Mutation of a minibinder against cytidylate kinase

The target is cytidylate kinase from Eubacteriales.

Target sequence: MRVGFFTERSYIYMIITIARKCGCDADTIGRAVAEKYHLHFMDREAIAAGAKEAGCYDEYEEFYSERPVNSLLYSIVMETEEDNVLHDTPARALTFIDRLPLEDGCEGYVIQGRCANFAFQGRDDVVSVFLTANDAFCVDTVADTHGVSARKAKTVVRETNDNRKTYHKYYTGQEWGQAENYDLCLNVAKLGVDGVIAMIDSFIQNRK

Starting binder: PSKREQVRAIVEEALRRTDDRLEKKILRVLRRQIPNEQDARDGVKFFKRRKGRAPAVARIYEVFKQFLATYQQ

Computed backbone of the complex, before any changes:
């Protein structure tokens, strides 16, 4: 890699993890971020497909498929949270991503969901992002995207966020969306897609 | 005794035998929420993967196998 006299830095392998509230237009944002940084966008389906190809899907099937958490096991995990012996699935289940072959021109991954911020924590080549917005914005977005009433959209937003909260707590022991667990928490209602990219750019330019 | 009552007895006996703090925490949950057959199946899978993390976890794995064996009699 050469520095100093090129107009911009050469692209270095990078992972951007995106967690989000329901209704933050995260798919649009994730794909735009992936395009800007020449990254492969990995949503739920892409992660599961990659895990199957890598031969580790069956071992962590419930994690990749977001199967409802068994309530007894949830109680056990919560009771033993401080003992820190039951929380390693995200790191184990997502490690295959670093070993996937990259196509020409692809510099890494955008990973949407699956506790990826926890799985890849502490790495200098990772940027972790949580997308948020006020509830009214989220409900309007879901109503438009799903073609449903505001009342139905409100239920979808609440249930989706509750499920993500439970899932994240179960697998990581951390509070989903707690600011300390992410490099950036970004208000998409105020920023829009371009604003989110600008904030990520600014973080990358100024980190360290 | 019913299968549920047999499972409860396994939990109570395990709780009497252990001095391990982690094992006690888990067994107290099991005492409050006695595993049904689906819980036994899910628990065997869950703890099999984690049994190497601590001796207490390995013992809980064995306890869940006993639950499943009880329901499958």
């Amino acid at each position: 890699m050469r520095v100093g006299f090129f107009t911009e830095r050469s692209y270095i392998y990078m992972i951007i993890t995106i967690a989000r509230k329901c209704g933050c237009d995260a798919d649009t944002i994730g794909r735009a971020v992936a395009e800007k940084y020449h990254l492969h966008f990995m949503d739920r389906e892409a992660i599961a497909a990659g895990a199957k190809e890598a031969g580790c899907y069956d071992e962590y099937e419930e994690f990749y498929s977001e199967r409802p958490v068994n309530s007894l096991l949830y109680s056990i995990v919560m009771e033993t949270e401080e003992d820190n012996v039951l929380h390693d699935t995200p790191a184990r289940a997502l490690t295959f991503i670093d070993r996937l072959p990259l196509e020409d021109g692809c510099e890494g991954y955008v990973i949407q969901g699956r506790c990826a911020n926890f799985a890849f924590q502490g790495r200098d080549d990772v940027v972790s992002v949580f997308l948020t917005a006020n509830d009214a914005f989220c409900v309007d977005t879901v109503a438009d995207t799903h073609g449903v009433s505001a009342r139905k959209a409100k239920t979808v937003v609440r249930e989706t966020n509750d499920n993500r909260k439970t899932y994240h707590k179960y697998y990581t022991g951390q509070e989903w969306g707690q600011a300390e667990n992410y490099d950036l928490c970004l208000n998409v209602a105020k920023l829009g897609v371009d604003g989110v990219i600008a904030m990520i750019d600014s973080f990358i330019q100024n980190r360290k | 005794p019913s299968k549920r009552e047999q499972v409860r007895a396994i939990v109570e006996e395990a709780l009497r035998r252990t001095d391990d703090r982690l094992e006690k925490k888990i067994l107290r949950v099991l005492r409050r929420q006695i595993p049904n057959e689906q819980d036994a199946r899910d628990g065997v899978k869950f703890f099999k993967r984690r049994k190497g993390r601590a001796p207490a976890v390995a013992r809980i794995y064995e306890v869940f196998k006993q639950f499943l064996a009880t329901y499958q009699q």

Every statement here about binding, like every structure, comes from prediction rather than measurement.

1. F46L, in helix 3 of the binder, sends computed binding up from the starting design. F46 lies against target L73, V77, L86 and Y170, whereas leucine keeps only L73. Nearby, binder R50 gains a salt bridge to target D88, and binder R53 settles against the same aspartate. The smaller side chain may let this stretch of helix sit better despite touching less itself. This variant becomes the baseline.

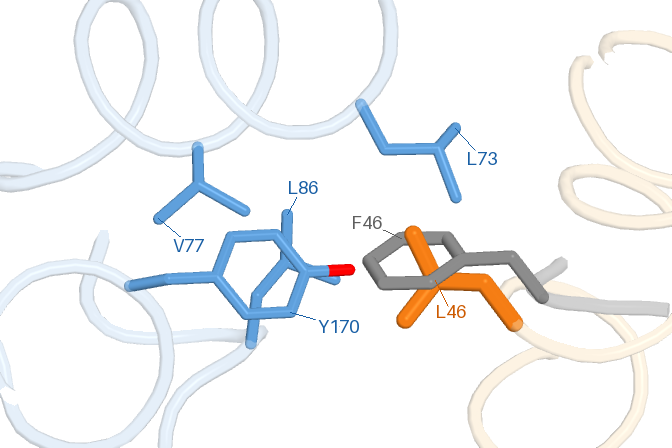
F46L beside target L73, V77, L86 and Y170, with the old side chain in gray, the new one in orange and target residues in blue. Only one of the repeated predictions is pictured each time, with dashes for its possible hydrogen bonds; some don't hold up in repeat predictions, and the text doesn't count them.

2. With F47Y, computed binding stays about level. Binder F47, in helix 3, rests on target I76 and L86, while tyrosine only grazes I76 and V85. Contact with target T80 passes from binder I26 to K25. The looser fit has no evident cost in this background, and the baseline keeps F47.

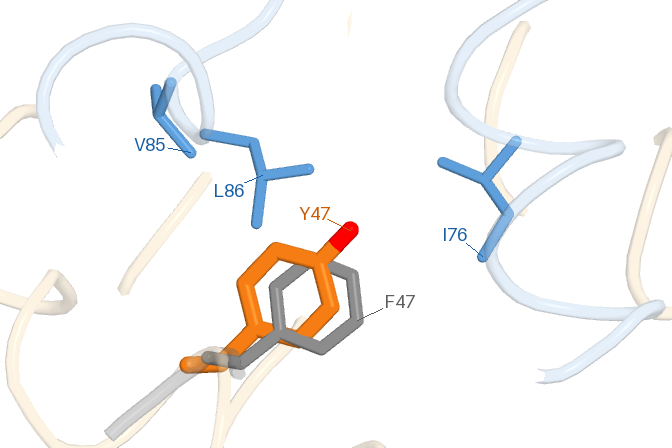
F47Y with target I76, V85 and L86.

3. G43N drives computed binding far down. The helix 3 glycine only just reaches target L73, and asparagine presses against it. There is probably little room here, and a polar amide is a poor partner for leucine. G43 stays.

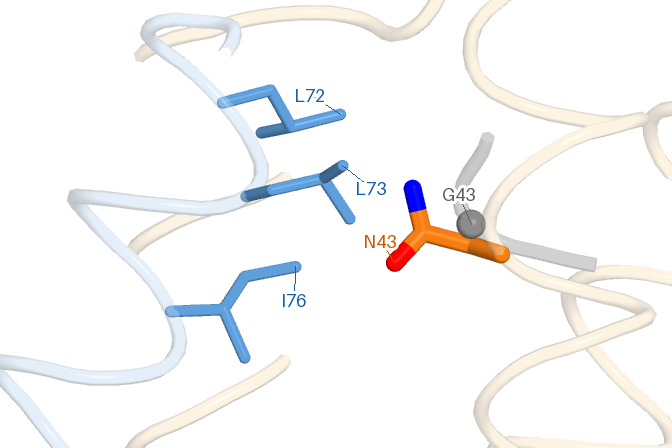
G43N near target L72, L73 and I76.

4. Computed binding hardly moves with K45R. Both helix 3 side chains form a salt bridge with target E62 and a hydrogen bond to the backbone of target D58. Arginine adds a bond to the target E59 backbone but gives up close packing with E62. Either positive residue seems to serve, and K45 is retained.

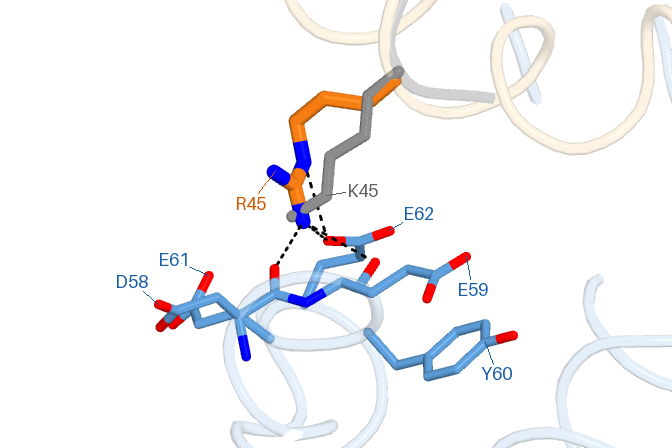
K45R alongside target D58, E59, Y60, E61 and E62.

5. For F47K, computed binding goes down sharply. The variant cannot be placed reliably on the target, so its contacts are unknown. A likely cause is that a charged lysine cannot replace the ring lying on hydrophobic target I76 and L86. The mutation is dropped.

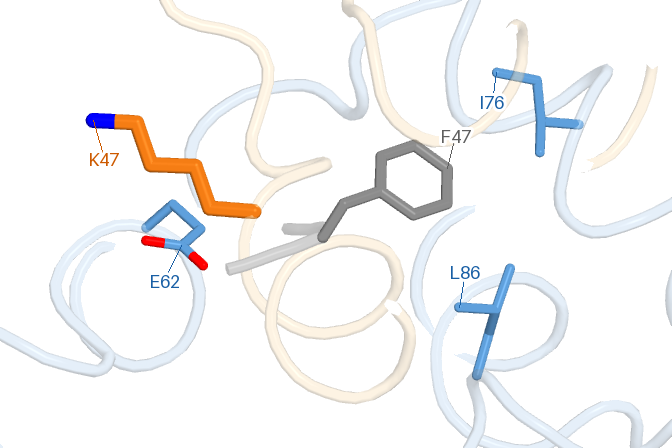
F47K laid onto the earlier design's pose, with target E62, I76 and L86.

6. L46Y brings computed binding down. Tyrosine contacts target L73 as leucine does, and the variant adds packing of binder D42 on target N70 and binder F64 on target L72. These contacts do not explain the decline, though together with variant 1 it suggests that an aromatic ring is too bulky here. L46 remains.

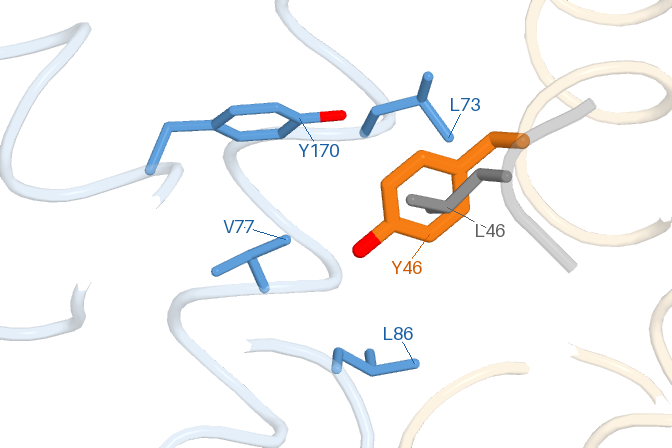
L46Y among target L73, V77, L86 and Y170.

7. Computed binding goes down with K25Y, in helix 2. Lysine forms a salt bridge with target D83, which tyrosine exchanges for contact with target E79. Losing a positive charge beside these acidic residues is the probable cost. The baseline keeps K25.

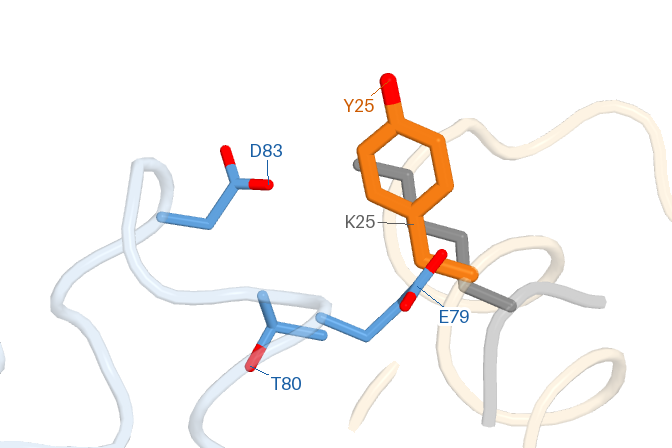
K25Y facing target E79, T80 and D83.

8. V29G takes computed binding down. From helix 2, valine fits against target S75, I76 and E79, while glycine merely brushes target L72. Binder F47 also loses target I76, although binder K25 picks up target T80. Removing the side chain probably leaves a gap, and glycine may also loosen the helix. V29 is kept.

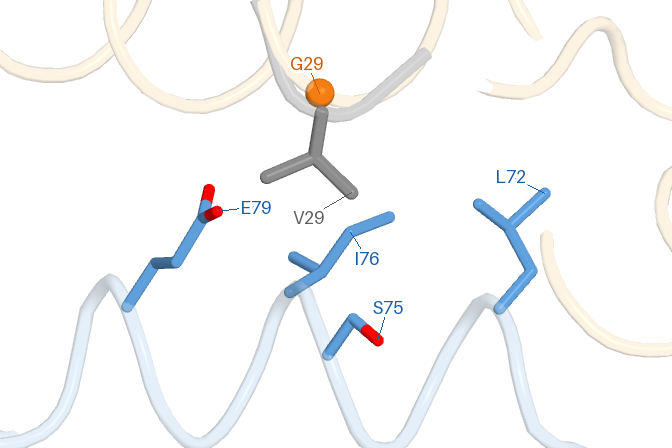
V29G with target L72, S75, I76 and E79.

9. K25R leaves computed binding essentially unchanged. Arginine preserves the salt bridge to target D83 and also leans on target E79. Tyrosine reaches E79 too but fares worse, so the charge appears to be what matters. The baseline stays as it is.

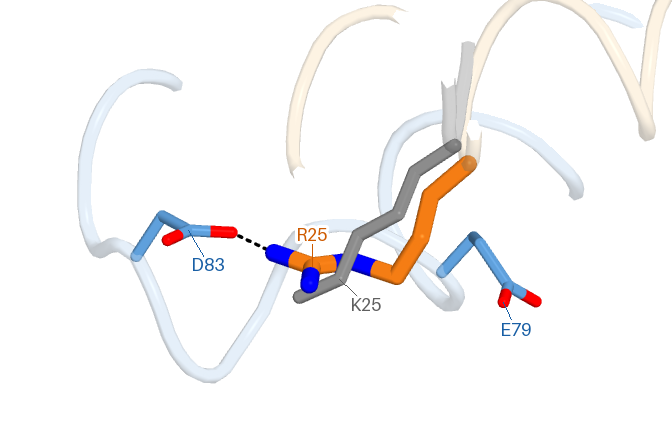
K25R next to target E79 and D83.

10. With L30M, computed binding holds steady. Either helix 2 residue meets target L72. Binder F64 gains contact with that leucine, while binder F47 loses target I76. The site seems to accept another hydrophobic side chain of similar size, and L30 is retained.

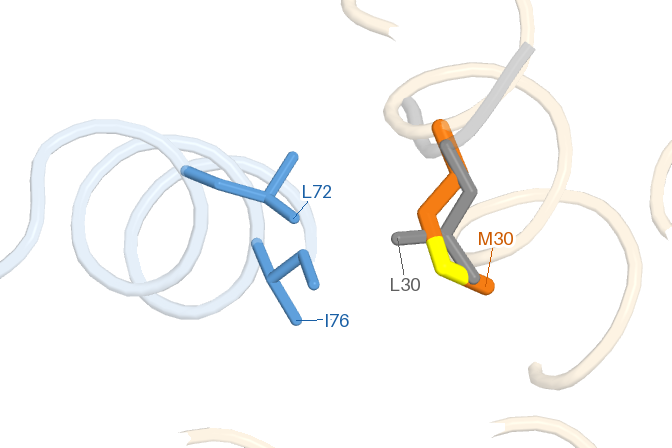
L30M beside target L72 and I76.

11. Q33F, in the loop after helix 2, makes no real difference to computed binding. Phenylalanine lies on target L72 just as glutamine does, and binder R53 loses its packing against target D88. A more hydrophobic partner for L72 brings no net benefit, so Q33 stays.

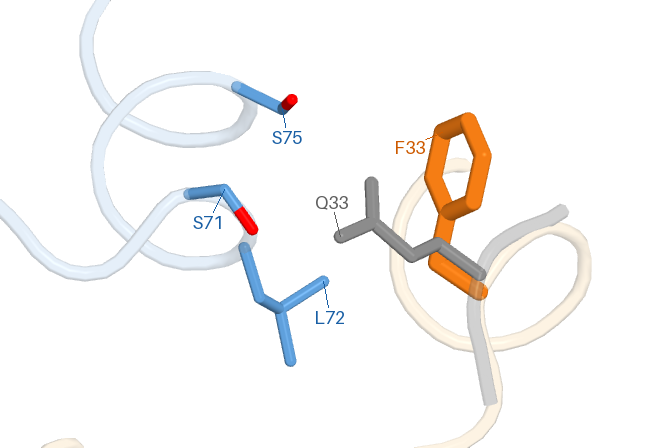
Q33F near target S71, L72 and S75.

12. Computed binding is also flat for Q33M. Methionine keeps the contact with target L72, and nothing shifts elsewhere. Polar, aromatic and flexible hydrophobic residues all perform alike, which suggests a permissive position. The mutation is not carried forward.

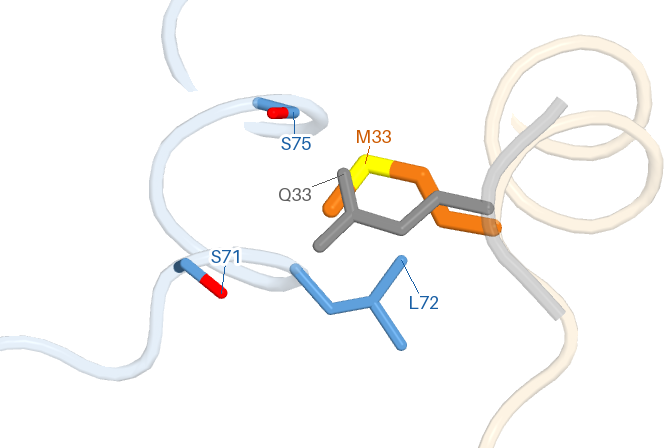
Q33M near target S71, L72 and S75.

13. V57L, in helix 4, moves computed binding up. Valine scarcely reaches target V85, whereas the longer leucine sits against it. The extra reach plausibly closes a hydrophobic gap beside this target loop. The baseline now carries F46L and V57L.

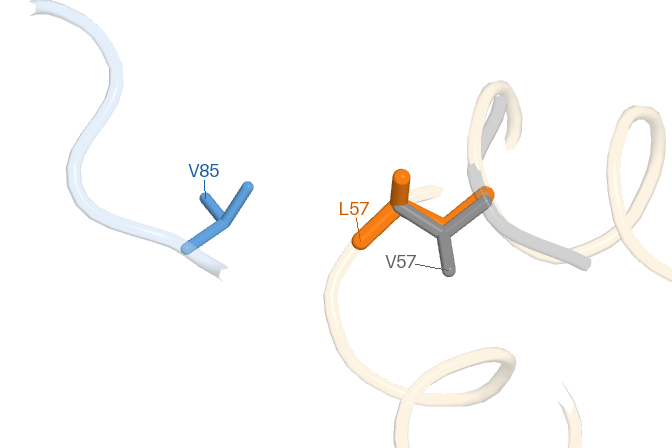
V57L opposite target V85.

14. Q38R keeps computed binding about where it is. In helix 3, glutamine has no lasting contact with the target, and arginine only skims target N70. The position seems too peripheral to contribute, and Q38 remains.

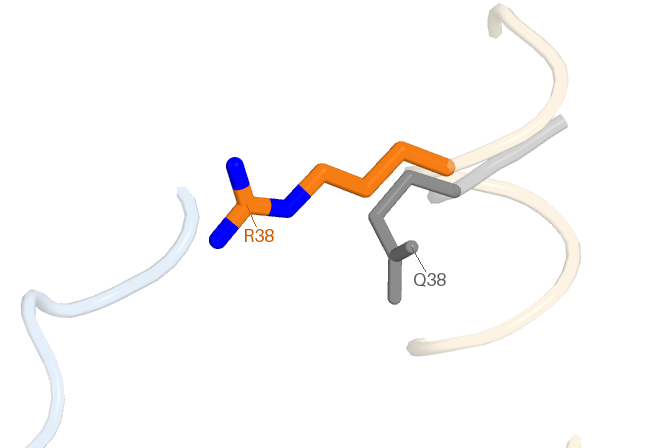
Q38R, with no target residue close enough to be drawn.

15. L46F restores the starting residue, and computed binding goes down. Phenylalanine touches target L86 as well as L73. Binder R49 gains a salt bridge to target E62, and binder L57 and F64 reach target L86 and L72, respectively. In exchange, binder D42 loses target L73, binder F64 loses target I76, and binder K45 loses its bond to the target D58 backbone. The ring may shift how the binder sits, in keeping with variants 1 and 6. L46 stays.

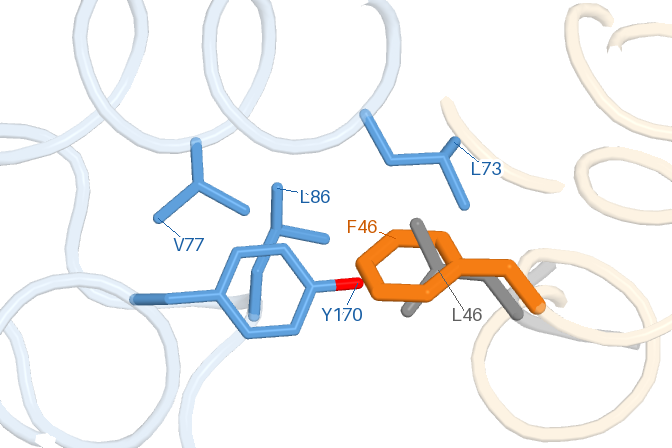
L46F among target L73, V77, L86 and Y170.

16. Computed binding shows no clear change with P1M. Neither residue at the binder's N terminus makes a stable contact with the target, which probably accounts for the result. P1 is kept.

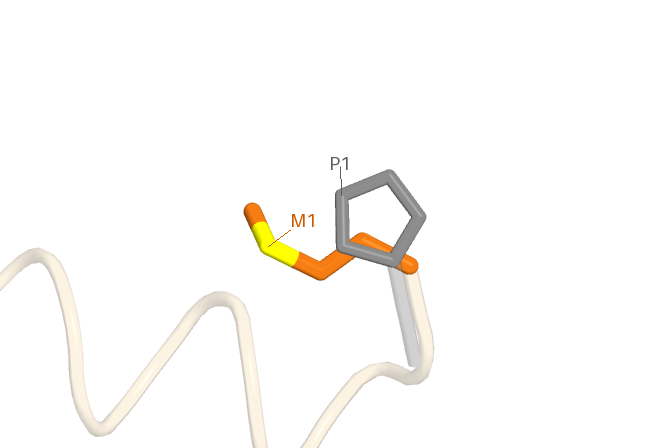
P1M, with no target residue near enough to be shown.

17. With R50H, in helix 3, computed binding goes up. Arginine contacts target L86, forms a salt bridge with D88 and hydrogen-bonds to T89. Histidine gives up both polar links, instead bonding to the backbone of target L86, H87 and D88 while nestling against L86 and D88. Binder F47 gains contact with target L86. Binder R49 trades packing on target E59 for a salt bridge to E62 and a backbone hydrogen bond with R92. Binder R53 loses its bond to the target V85 backbone but escapes the like charge of target R92. The compact ring seems to fit this loop better, and reduced repulsion may help. R50H joins the baseline.

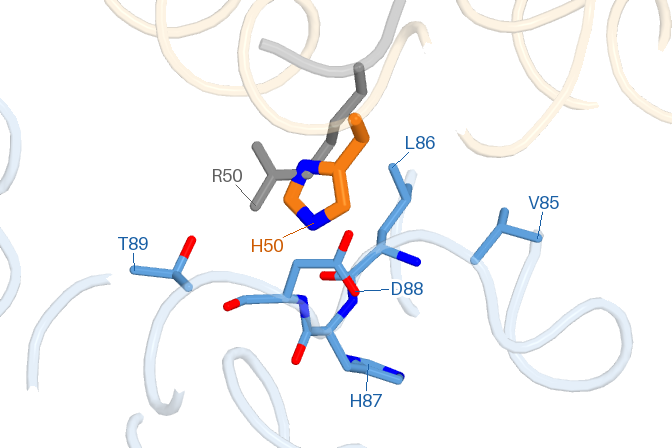
R50H along target V85, L86, H87, D88 and T89.

18. F47Y, repeated on the current baseline, sends computed binding steeply down. Firm contact with target I76 and L86 becomes marginal. Binder H50 loses its bond to the target D88 backbone, binder R49 loses its bonds to target T89 and R92, and binder R53 again approaches R92. New salt bridges from binder R21 and K25 to target E82 do not make up for this. Since the mutation is neutral in variant 2, the arrangement with L57 and H50 may leave less room for the hydroxyl. F47 stays.

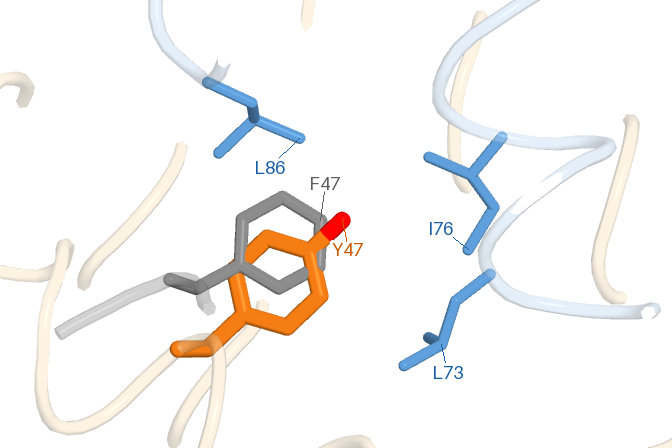
F47Y with target L73, I76 and L86.

The best design overall combines F46L, V57L and R50H, and its computed binding is far above that of the start, with a confidently predicted interface.

Final binder: PSKREQVRAIVEEALRRTDDRLEKKILRVLRRQIPNEQDARDGVKLFKRHKGRAPALARIYEVFKQFLATYQQ

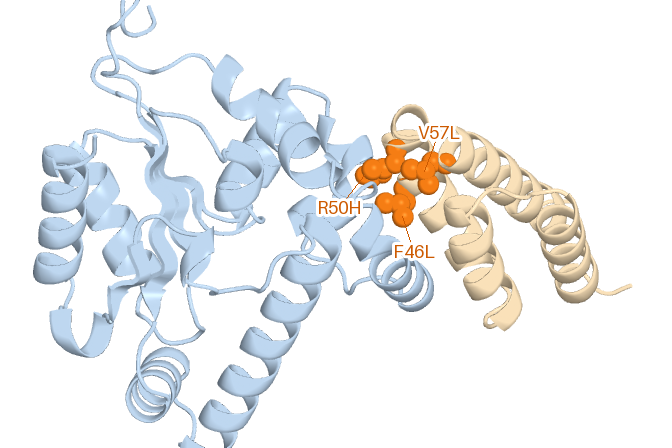
The whole final complex, with the target in pale blue, the binder in pale orange and side chains that differ from the start as orange spheres.

The predictions favor a binder that covers the target's hydrophobic L72, L73, I76, V85 and L86 with nonpolar side chains of matching size. On the binder, that means leucine at 46, phenylalanine at 47, leucine at 57 and valine at 29, with L22, I26 and L30 extending the surface. Glycine at 43 appears to leave needed space beside target L73.

Around this patch, they favor histidine at binder position 50, bonding to the target backbone from L86 to D88, and lysine or arginine at 25, facing target D83. Either positive residue also serves at binder position 45, facing target E62. Binder D39 and D42 bond to target N70, and binder R49 and R53 pair with target E62 and D88, though no variant tests these four.

The changes to avoid, by these predictions, are aromatic rings at binder positions 25 and 46, glycine at 29, asparagine at 43 and lysine at 47, as well as tyrosine at 47 once L57 and H50 are present. The substitutions tried at 1, 30, 33 and 38 are tolerated but add nothing clear to computed binding.